# Designing a minibinder against a Spirosoma phasin

The target is a phasin protein from Spirosoma endophyticum, or possibly one domain of it. Its site is almost entirely helical, with hydrophobic patches bordered by polar and charged side chains. The 86-residue minibinder faces it with a beta sheet and adjoining loops.

Target sequence: MDTTLNSIHMKNVRVGNHPFMDQSLIAKINSANVALQQLQPINGPTALIVSYVQIKTFCLDLLQANPDNPSFIQAFDMLNEANWKIASPMLDFYESKRVKSYQEAFSQLKATTQAAVTVLTQ

Starting binder: MKEREEVLKVFKDKEKAKKEAKKWIEYVKKKFPDLKLEEGEPENVPVGIPGRVLLQVRGFDEKKKVLISLIEFDGRVILFVLIEED

A model of the two together, with the target as the first chain:
């Protein structure tokens, strides 16, 4: 397992055929997720949607580079399901002034995004 | 039975992305002529969130949910569309 060779991996960083693009994309996802997790409902639904779409786009880039990776497939599927189960209702709750439901959906989208990002590193 | 349309499309050309978004807006206006569509102003997002909103259109009622968004980040423009009809 790649993580079991930590000292060798740190000493002999692979270049060329091990995808530095994947590590760069994972770093972008982690950075975007840190920012997303700092958002609060008062920031509005647009800020959360922007962060969510950015993470989803980077996950799609990972999946397109590694289409058979089961963790990338699972993470992307979790984010896609969140479109209809969480993000779309969240926007509806916001527009209809259902404040408590909006706040709950906002929190659920953050949690689902965190869970998807966690899945990527398995 | 719900009918759903989703788009996640990446552009390098900002003007091409804007044209595509306008086509989706016109499509929604024709498909749902009674749906009130609201265009948001570009929002300032908190520090640390990369990117900016170039355009966002939203429309929600009891049976229809529409989001059309253009987001610029990472040297790209992303068209994100959600359309749901109950």
């Amino acid at each position: 397992m790649d993580t079991t060779l930590n000292s060798i991996h740190m000493k002999n960083v692979r270049v060329g055929n091990h995808p530095f693009m994947d590590q760069s994309l994972i770093a972008k996802i982690n950075s975007a997720n840190v920012a997303l997790q700092q958002l609060q409902p008062i920031n509005g639904p647009t800020a959360l949607i922007v962060s969510y779409v950015q993470i989803k786009t980077f996950c799609l880039d990972l999946l397109q580079a590694n289409p058979d990776n089961p963790s990338f497939i699972q993470a992307f599927d979790m984010l896609n399901e969140a479109n209809w189960k969480i993000a779309s209702p969240m926007l509806d709750f916001y527009e209809s002034k259902r404040v408590k439901s909006y706040q709950e959906a906002f929190s659920q989208l953050k949690a689902t995004t965190q869970a998807a990002v966690t899945v990527l590193t398995q | 039975m719900k009918e759903r349309e989703e788009v996640l499309k990446v552009f390098k050309d900002k003007e091409k992305a804007k044209k595509e978004a306008k086509k989706w807006i016109e499509y929604v206006k024709k498909k749902f002529p009674d749906l009130k569509l609201e265009e948001g102003e570009p929002e300032n997002v908190p520090v640390g969130i990369p990117g900016r909103v170039l355009l966002q259109v939203r429309g929600f009622d009891e049976k229809k949910k529409v989001l059309i968004s253009l987001i610029e980040f990472d040297g790209r423009v992303i068209l994100f569309v959600l359309i749901e009809e109950d």

All structures, and all verdicts on whether a change strengthens, weakens or maintains binding, come from computation rather than measurement. Each trial alters the binder and is compared with the baseline, the best design up to that point.

## Strand 3 and its surroundings

Trial 1 combines L8Y, Q56H and R58L. Binder L8 lies against target K56, binder Q56 and R58 both hydrogen-bond to target T46, and R58 also forms a salt bridge with target E95. The set is strongly disfavored by the calculation. No reliable complex emerges, so lost polar bonds and crowding by tyrosine are only possible explanations.

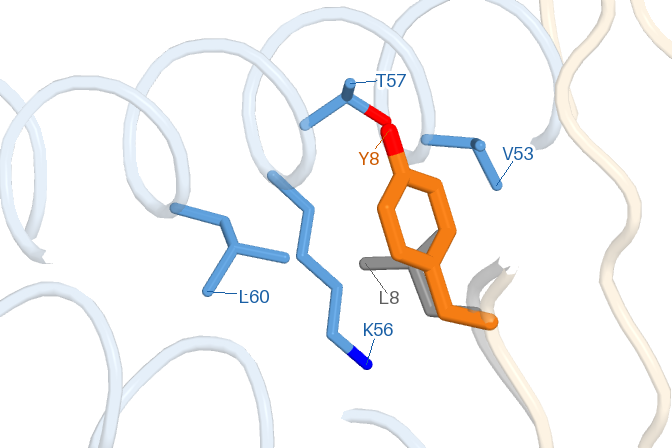
L8Y near target V53, K56, T57 and L60, with the old side chain gray, the new one orange and the target's residues blue. Each close-up shows one of several predicted models, with close polar atoms joined by dashes; some don't hold up in repeat predictions, and the text doesn't count them.

Trial 2 makes G40L, N44D and F60K. Neither G40 nor N44 holds a lasting contact, while F60 rests on target L91, D92 and E95. These changes are predicted to be beneficial, and all three enter the baseline. K60 still packs against L91 and D92 and adds a salt bridge to D92, while binder R58 trades its polar bonds for packing on target Y94. Lysine plausibly suits this acidic edge by combining a hydrocarbon stem with a positive tip, though its effect is not isolated.

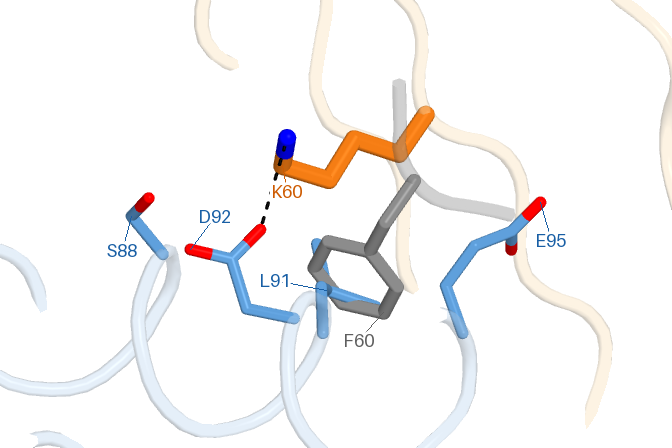
F60K beside target S88, L91, D92 and E95.

Trial 3 pairs E5K with I49L. Binder E5 only grazes target W84, and binder I49 leans from a loop onto target L39. The pair is predicted to be neutral and is not kept. K5 remains marginal, and L49 leaves L39 to brush target Q54, suggesting some latitude in this loop.

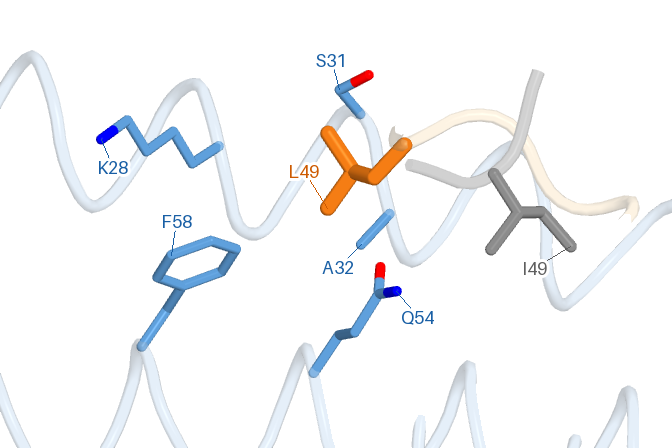
I49L near target K28, Q54 and F58.

## Strand 1 and the rim of the interface

Trial 4 introduces R4H, L67M and D74F. R4 lies on target W84, L67 skims target I49, and D74 forms a salt bridge with target K28 while touching F58. The calculation heavily disfavors the variant and finds no dependable binding arrangement. Phenylalanine cannot pair with a lysine's charge, which may be part of the cost.

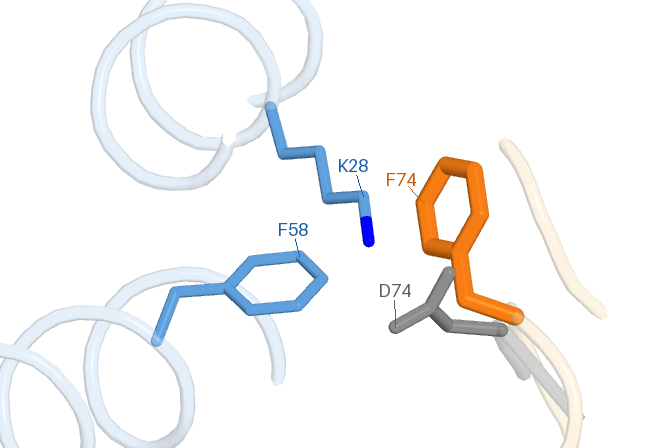
D74F beside target K28 and F58.

In trial 5 the changes are K65Y, I71Q and L82N. K65 contacts target S88 and L91, I71 covers target V50 and V53, and L82 meets target N83 and W84. Together they are predicted to be very harmful, and the binder's placement becomes uncertain. A likely cause is that two polar amides now face largely hydrophobic surfaces without good hydrogen-bond partners.

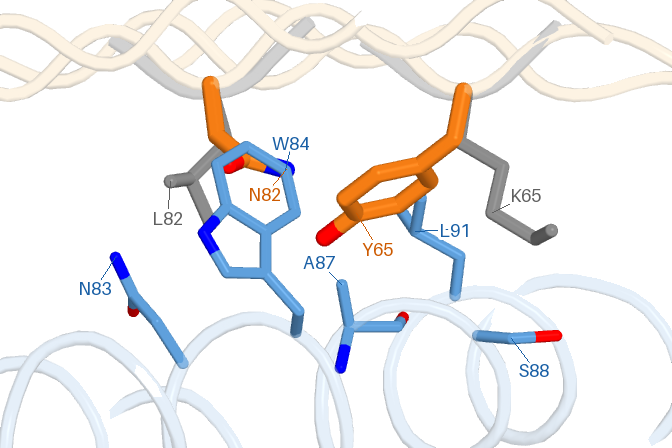
K65Y and L82N near target N83, W84, S88 and L91.

Trial 6 tests E6I and P50E. E6 has a salt bridge to target K56, a hydrogen bond to N83 and packing with W84, while the backbone of P50 hydrogen-bonds to target Q54. A strongly deleterious effect is predicted, with no trustworthy pose. Isoleucine can make neither of glutamate's polar bonds, and removing proline may also loosen the loop.

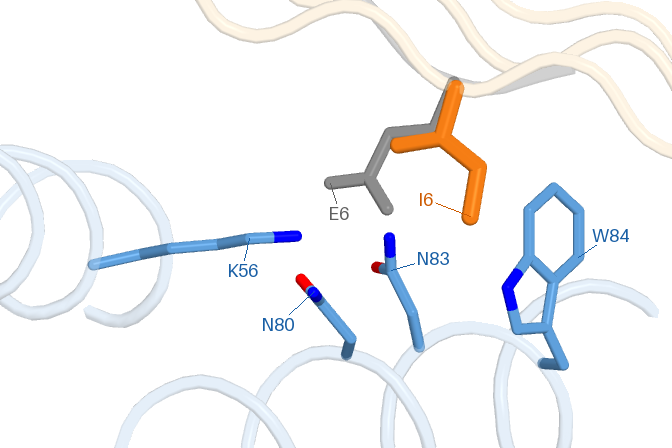
E6I among target K56, N80, N83 and W84.

Trial 7 brings together L8A, K60M and K65E. L8 sits against target K56 and L60, K60 meets target L91 and pairs with D92, and K65 touches target S88 and L91. This combination is sharply disfavored by the calculation, which cannot settle on a complex. Alanine offers less packing surface, and the other changes remove positive charge near target D92 and add a negative one. Either could contribute.

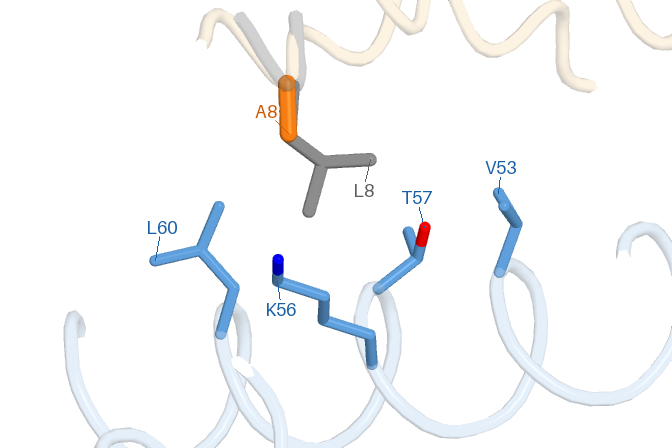
L8A near target V53, K56, T57 and L60.

Trial 8 makes R4A and L8F, replacing the residues that touch target W84 and target K56 and L60, respectively. The changes are predicted to be harmless, but with no gain the baseline stands. A4 still reaches W84, and F8 spreads over target V53, K56 and T57. Arginine therefore seems dispensable at position 4, and position 8 can accommodate a ring, at least in this pairing.

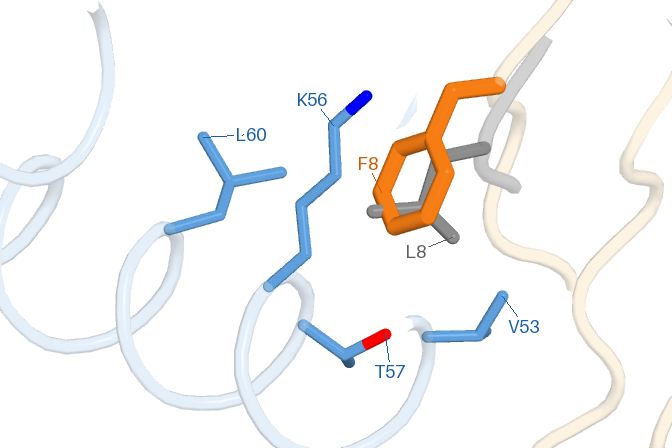
L8F against target V53, K56, T57 and L60.

## The sheet over the target's helices

Trial 9 combines K65A, I71T and I78L. K65 adjoins target S88 and L91, I71 covers target V50 and V53, and I78 covers target V53 and T57. The predicted effect is severely harmful. A65 loses its contacts, T71 keeps only V50, and L78 moves to V50 and V53. The whole binder shifts, breaking the salt bridge from its E6 to target K56. The size and shape of these side chains probably help hold the sheet in register.

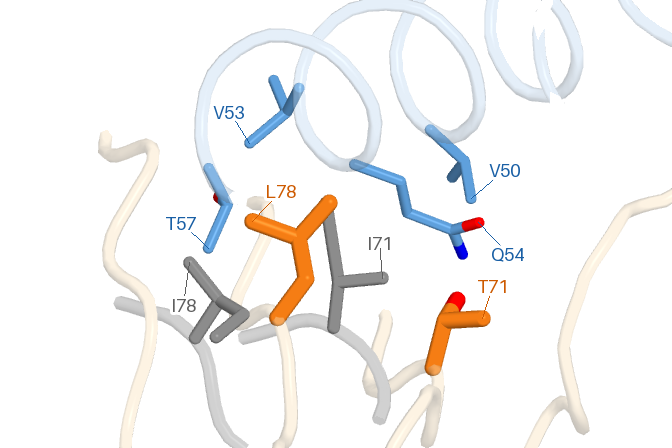
I78L and I71T near target V50, V53, Q54 and T57.

Trial 10 pairs R58L with R76Y. R58 lies along target L91 and Y94, and R76 forms a salt bridge with target D61. The calculation strongly disfavors the pair and yields no credible pose. Losing the charge partner of D61 is a plausible reason, but R58L, also present in trial 1, cannot be cleared.

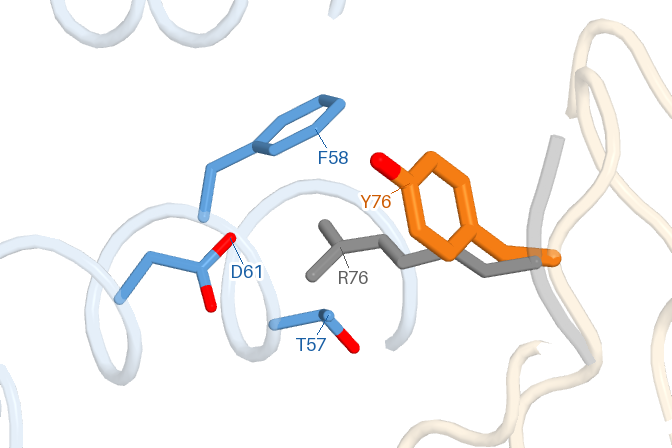
R76Y near target T57, F58 and D61.

Trial 11 consists of R4M, R58K and I78G. The old residues touch target W84, target L91 and Y94, and target V53 and T57, respectively. This set is predicted to be deleterious. M4 and K58 preserve their predecessors' contacts, with M4 adding target A87, but G78 no longer holds any. Suspicion falls on glycine, which leaves a gap and tends to destabilize strands.

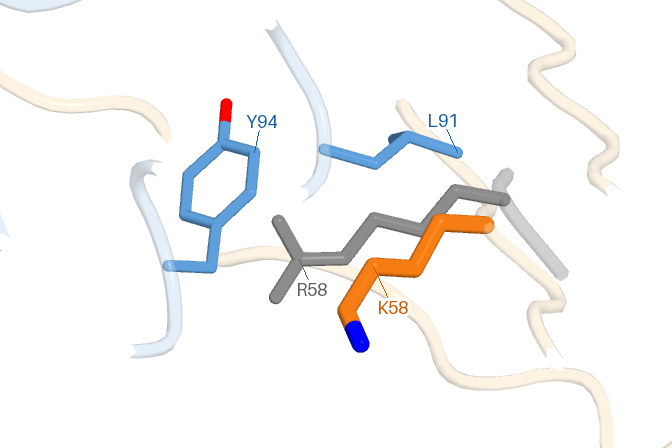
R58K beside target L91 and Y94.

Trial 12 applies E5G, I78H and F80L. E5 is at the fringe of target W84, I78 rests on target V53 and T57, and F80 spans target I49, V53 and N83. The result is predicted to be highly deleterious. G5 stays marginal, H78 retains only T57, and L80 scarcely reaches V53. Poorer coverage of target V53 is a likely cause.

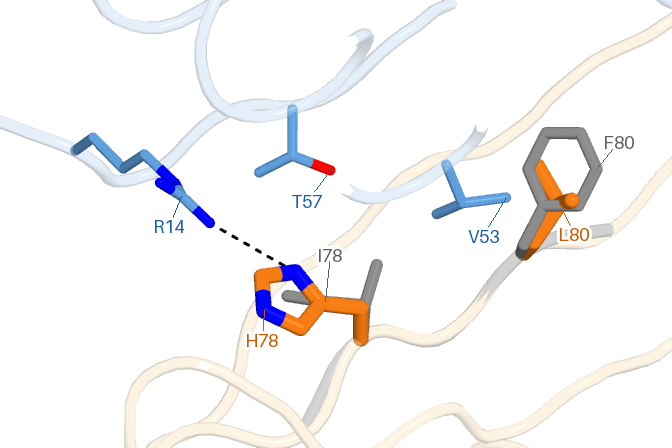
F80L and I78H near target V53 and T57.

Trial 13 makes R4L, L8D and V53H. R4 contacts target W84, L8 contacts target K56 and L60, and the binder's own V53 lightly touches target T46 and V50. The variant is predicted to be very harmful, and its pose is unresolved. Although aspartate might pair with K56, it is a poor match for the hydrophobic L60, and histidine may crowd the surface near V50.

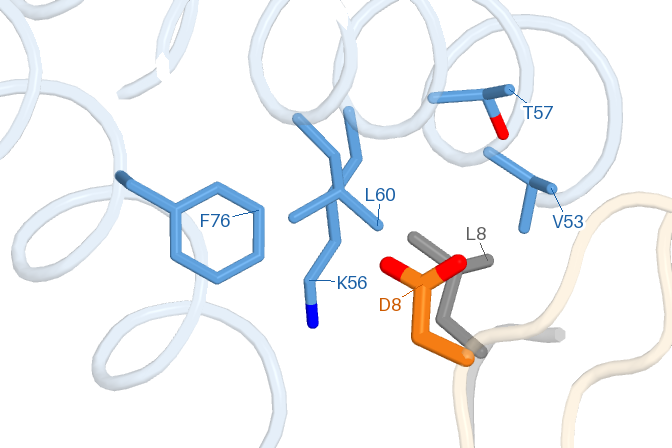
L8D near target V53, K56, L60 and F76.

## Around target Y94, V50 and Q54

Trial 14 joins E5K, at the edge of target W84, with R58I, where arginine lies on target L91 and Y94. The pair is favored by the calculation and becomes part of the baseline. K5 still makes little contact, I58 keeps both partners, and binder L40 now packs against Y94 too. Given the neutral result with E5K in trial 3, R58I is the likelier contributor, though it is never tested alone. Beta-branched isoleucine suits both a strand and a nonpolar patch, and the trials containing R58L caution against assuming that any hydrophobic residue will serve.

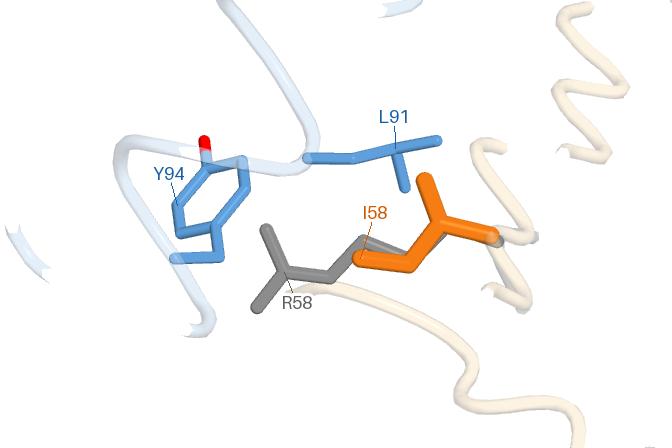
R58I against target L91 and Y94.

Trial 15 tests V45I, L67H and I83M. V45 packs against target V50, L67 grazes target I49 and I86, and I83 grazes target W84. The calculation disfavors these changes. I45 only skims target A47 and V50, and M83 stays peripheral. H67 settles on target L91 while binder I58 loses that contact, so histidine may be displacing a better partner.

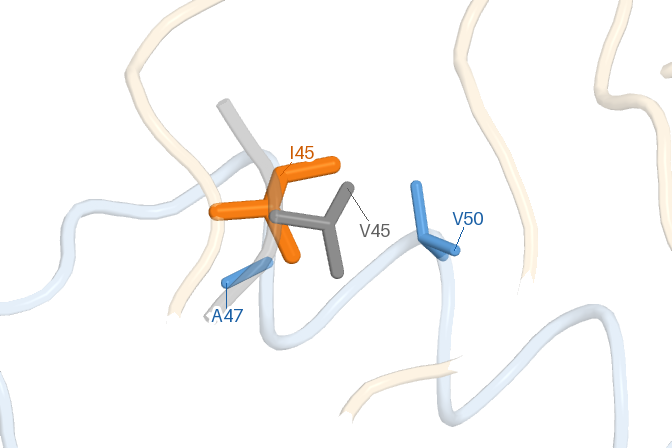
V45I near target A47 and V50.

Trial 16 combines E38K, E43Q and G51S. E38 has no persistent contact, E43 brushes target N43, G44 and T46, and G51 brushes target Q54. The set is predicted to be helpful, and all three changes are retained. K38 just reaches target Y94, Q43 packs against T46, and S51 hydrogen-bonds to Q54. The neighboring loop rearranges, with binder V47 taking over target L39 and binder P50 giving up its backbone bond to Q54. Serine's hydroxyl and the removal of two negative charges may both help, but their shares are unknown.

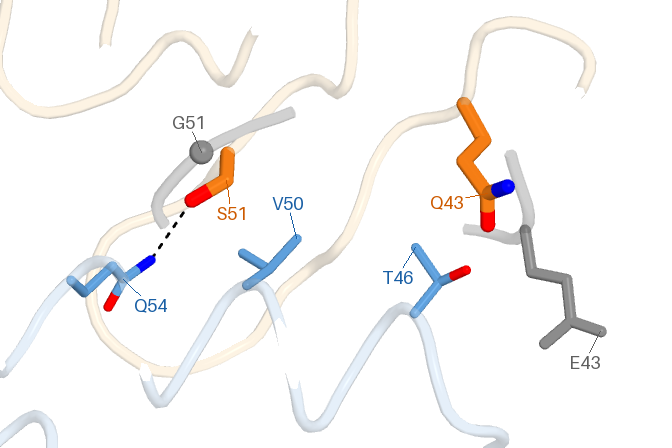
E43Q and G51S near target T46, V50 and Q54.

Trial 17 makes R4K and F73L. R4 rests on target W84, and F73 stretches across target Q54, T57 and F58. The predicted effect is strongly deleterious, so the baseline is unchanged. K4 maintains its contact, whereas L73 keeps only Q54. The likely reason is that leucine cannot cover the surface reached by the aromatic ring.

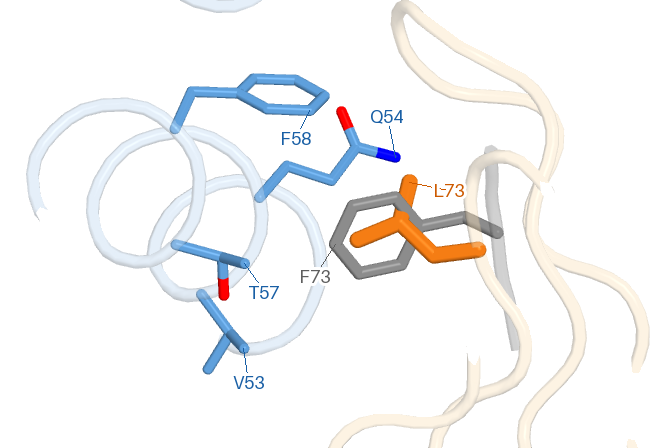
F73L beside target V53, Q54, T57 and F58.

## The interface as a whole

The best design comes from trial 16 and carries E5K, E38K, G40L, E43Q, N44D, G51S, R58I and F60K. The calculation strongly favors it over the starting binder and models its interface with confidence.

Final binder: MKERKEVLKVFKDKEKAKKEAKKWIEYVKKKFPDLKLKELEPQDVPVGIPSRVLLQVIGKDEKKKVLISLIEFDGRVILFVLIEED

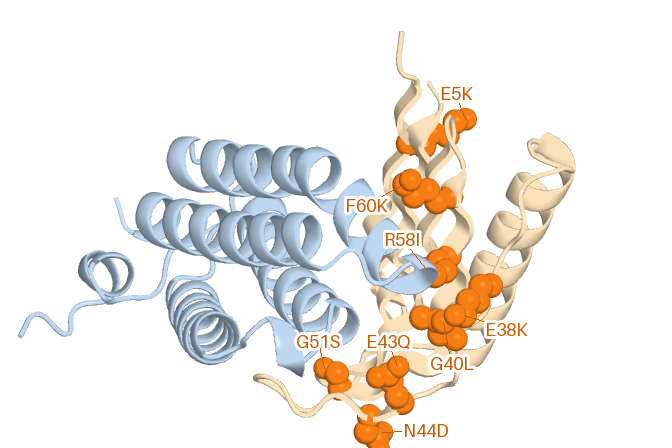
The final complex, with the target pale blue, the binder pale orange and the side chains that differ from the start shown as orange spheres.

Because the changes come in groups, the preferences of individual positions are inferred. The predictions favor a hydrophobic center, with binder I71, F73, I78 and F80 covering the target from V50 to F58. Isoleucine fits positions 71 and 78, and aromatic rings fit 73 and 80. On the flanks, they favor leucine or phenylalanine at binder position 8, leucine at 82 against target W84, and isoleucine at 58 against target L91 and Y94.

Around that center, the predictions favor matched charges: binder E6 with target K56, K60 with target D92, D74 with target K28, and R76 with target D61. Binder S51 supplies a small polar partner for target Q54, and K65 a long side chain over target S88 and L91. Binder positions 4, 5 and 49 appear more forgiving. The changes to avoid, by these predictions, are those that shrink the central side chains or make them polar, remove a salt-bridge partner of target K28, K56 or D61, or add negative charge near target D92.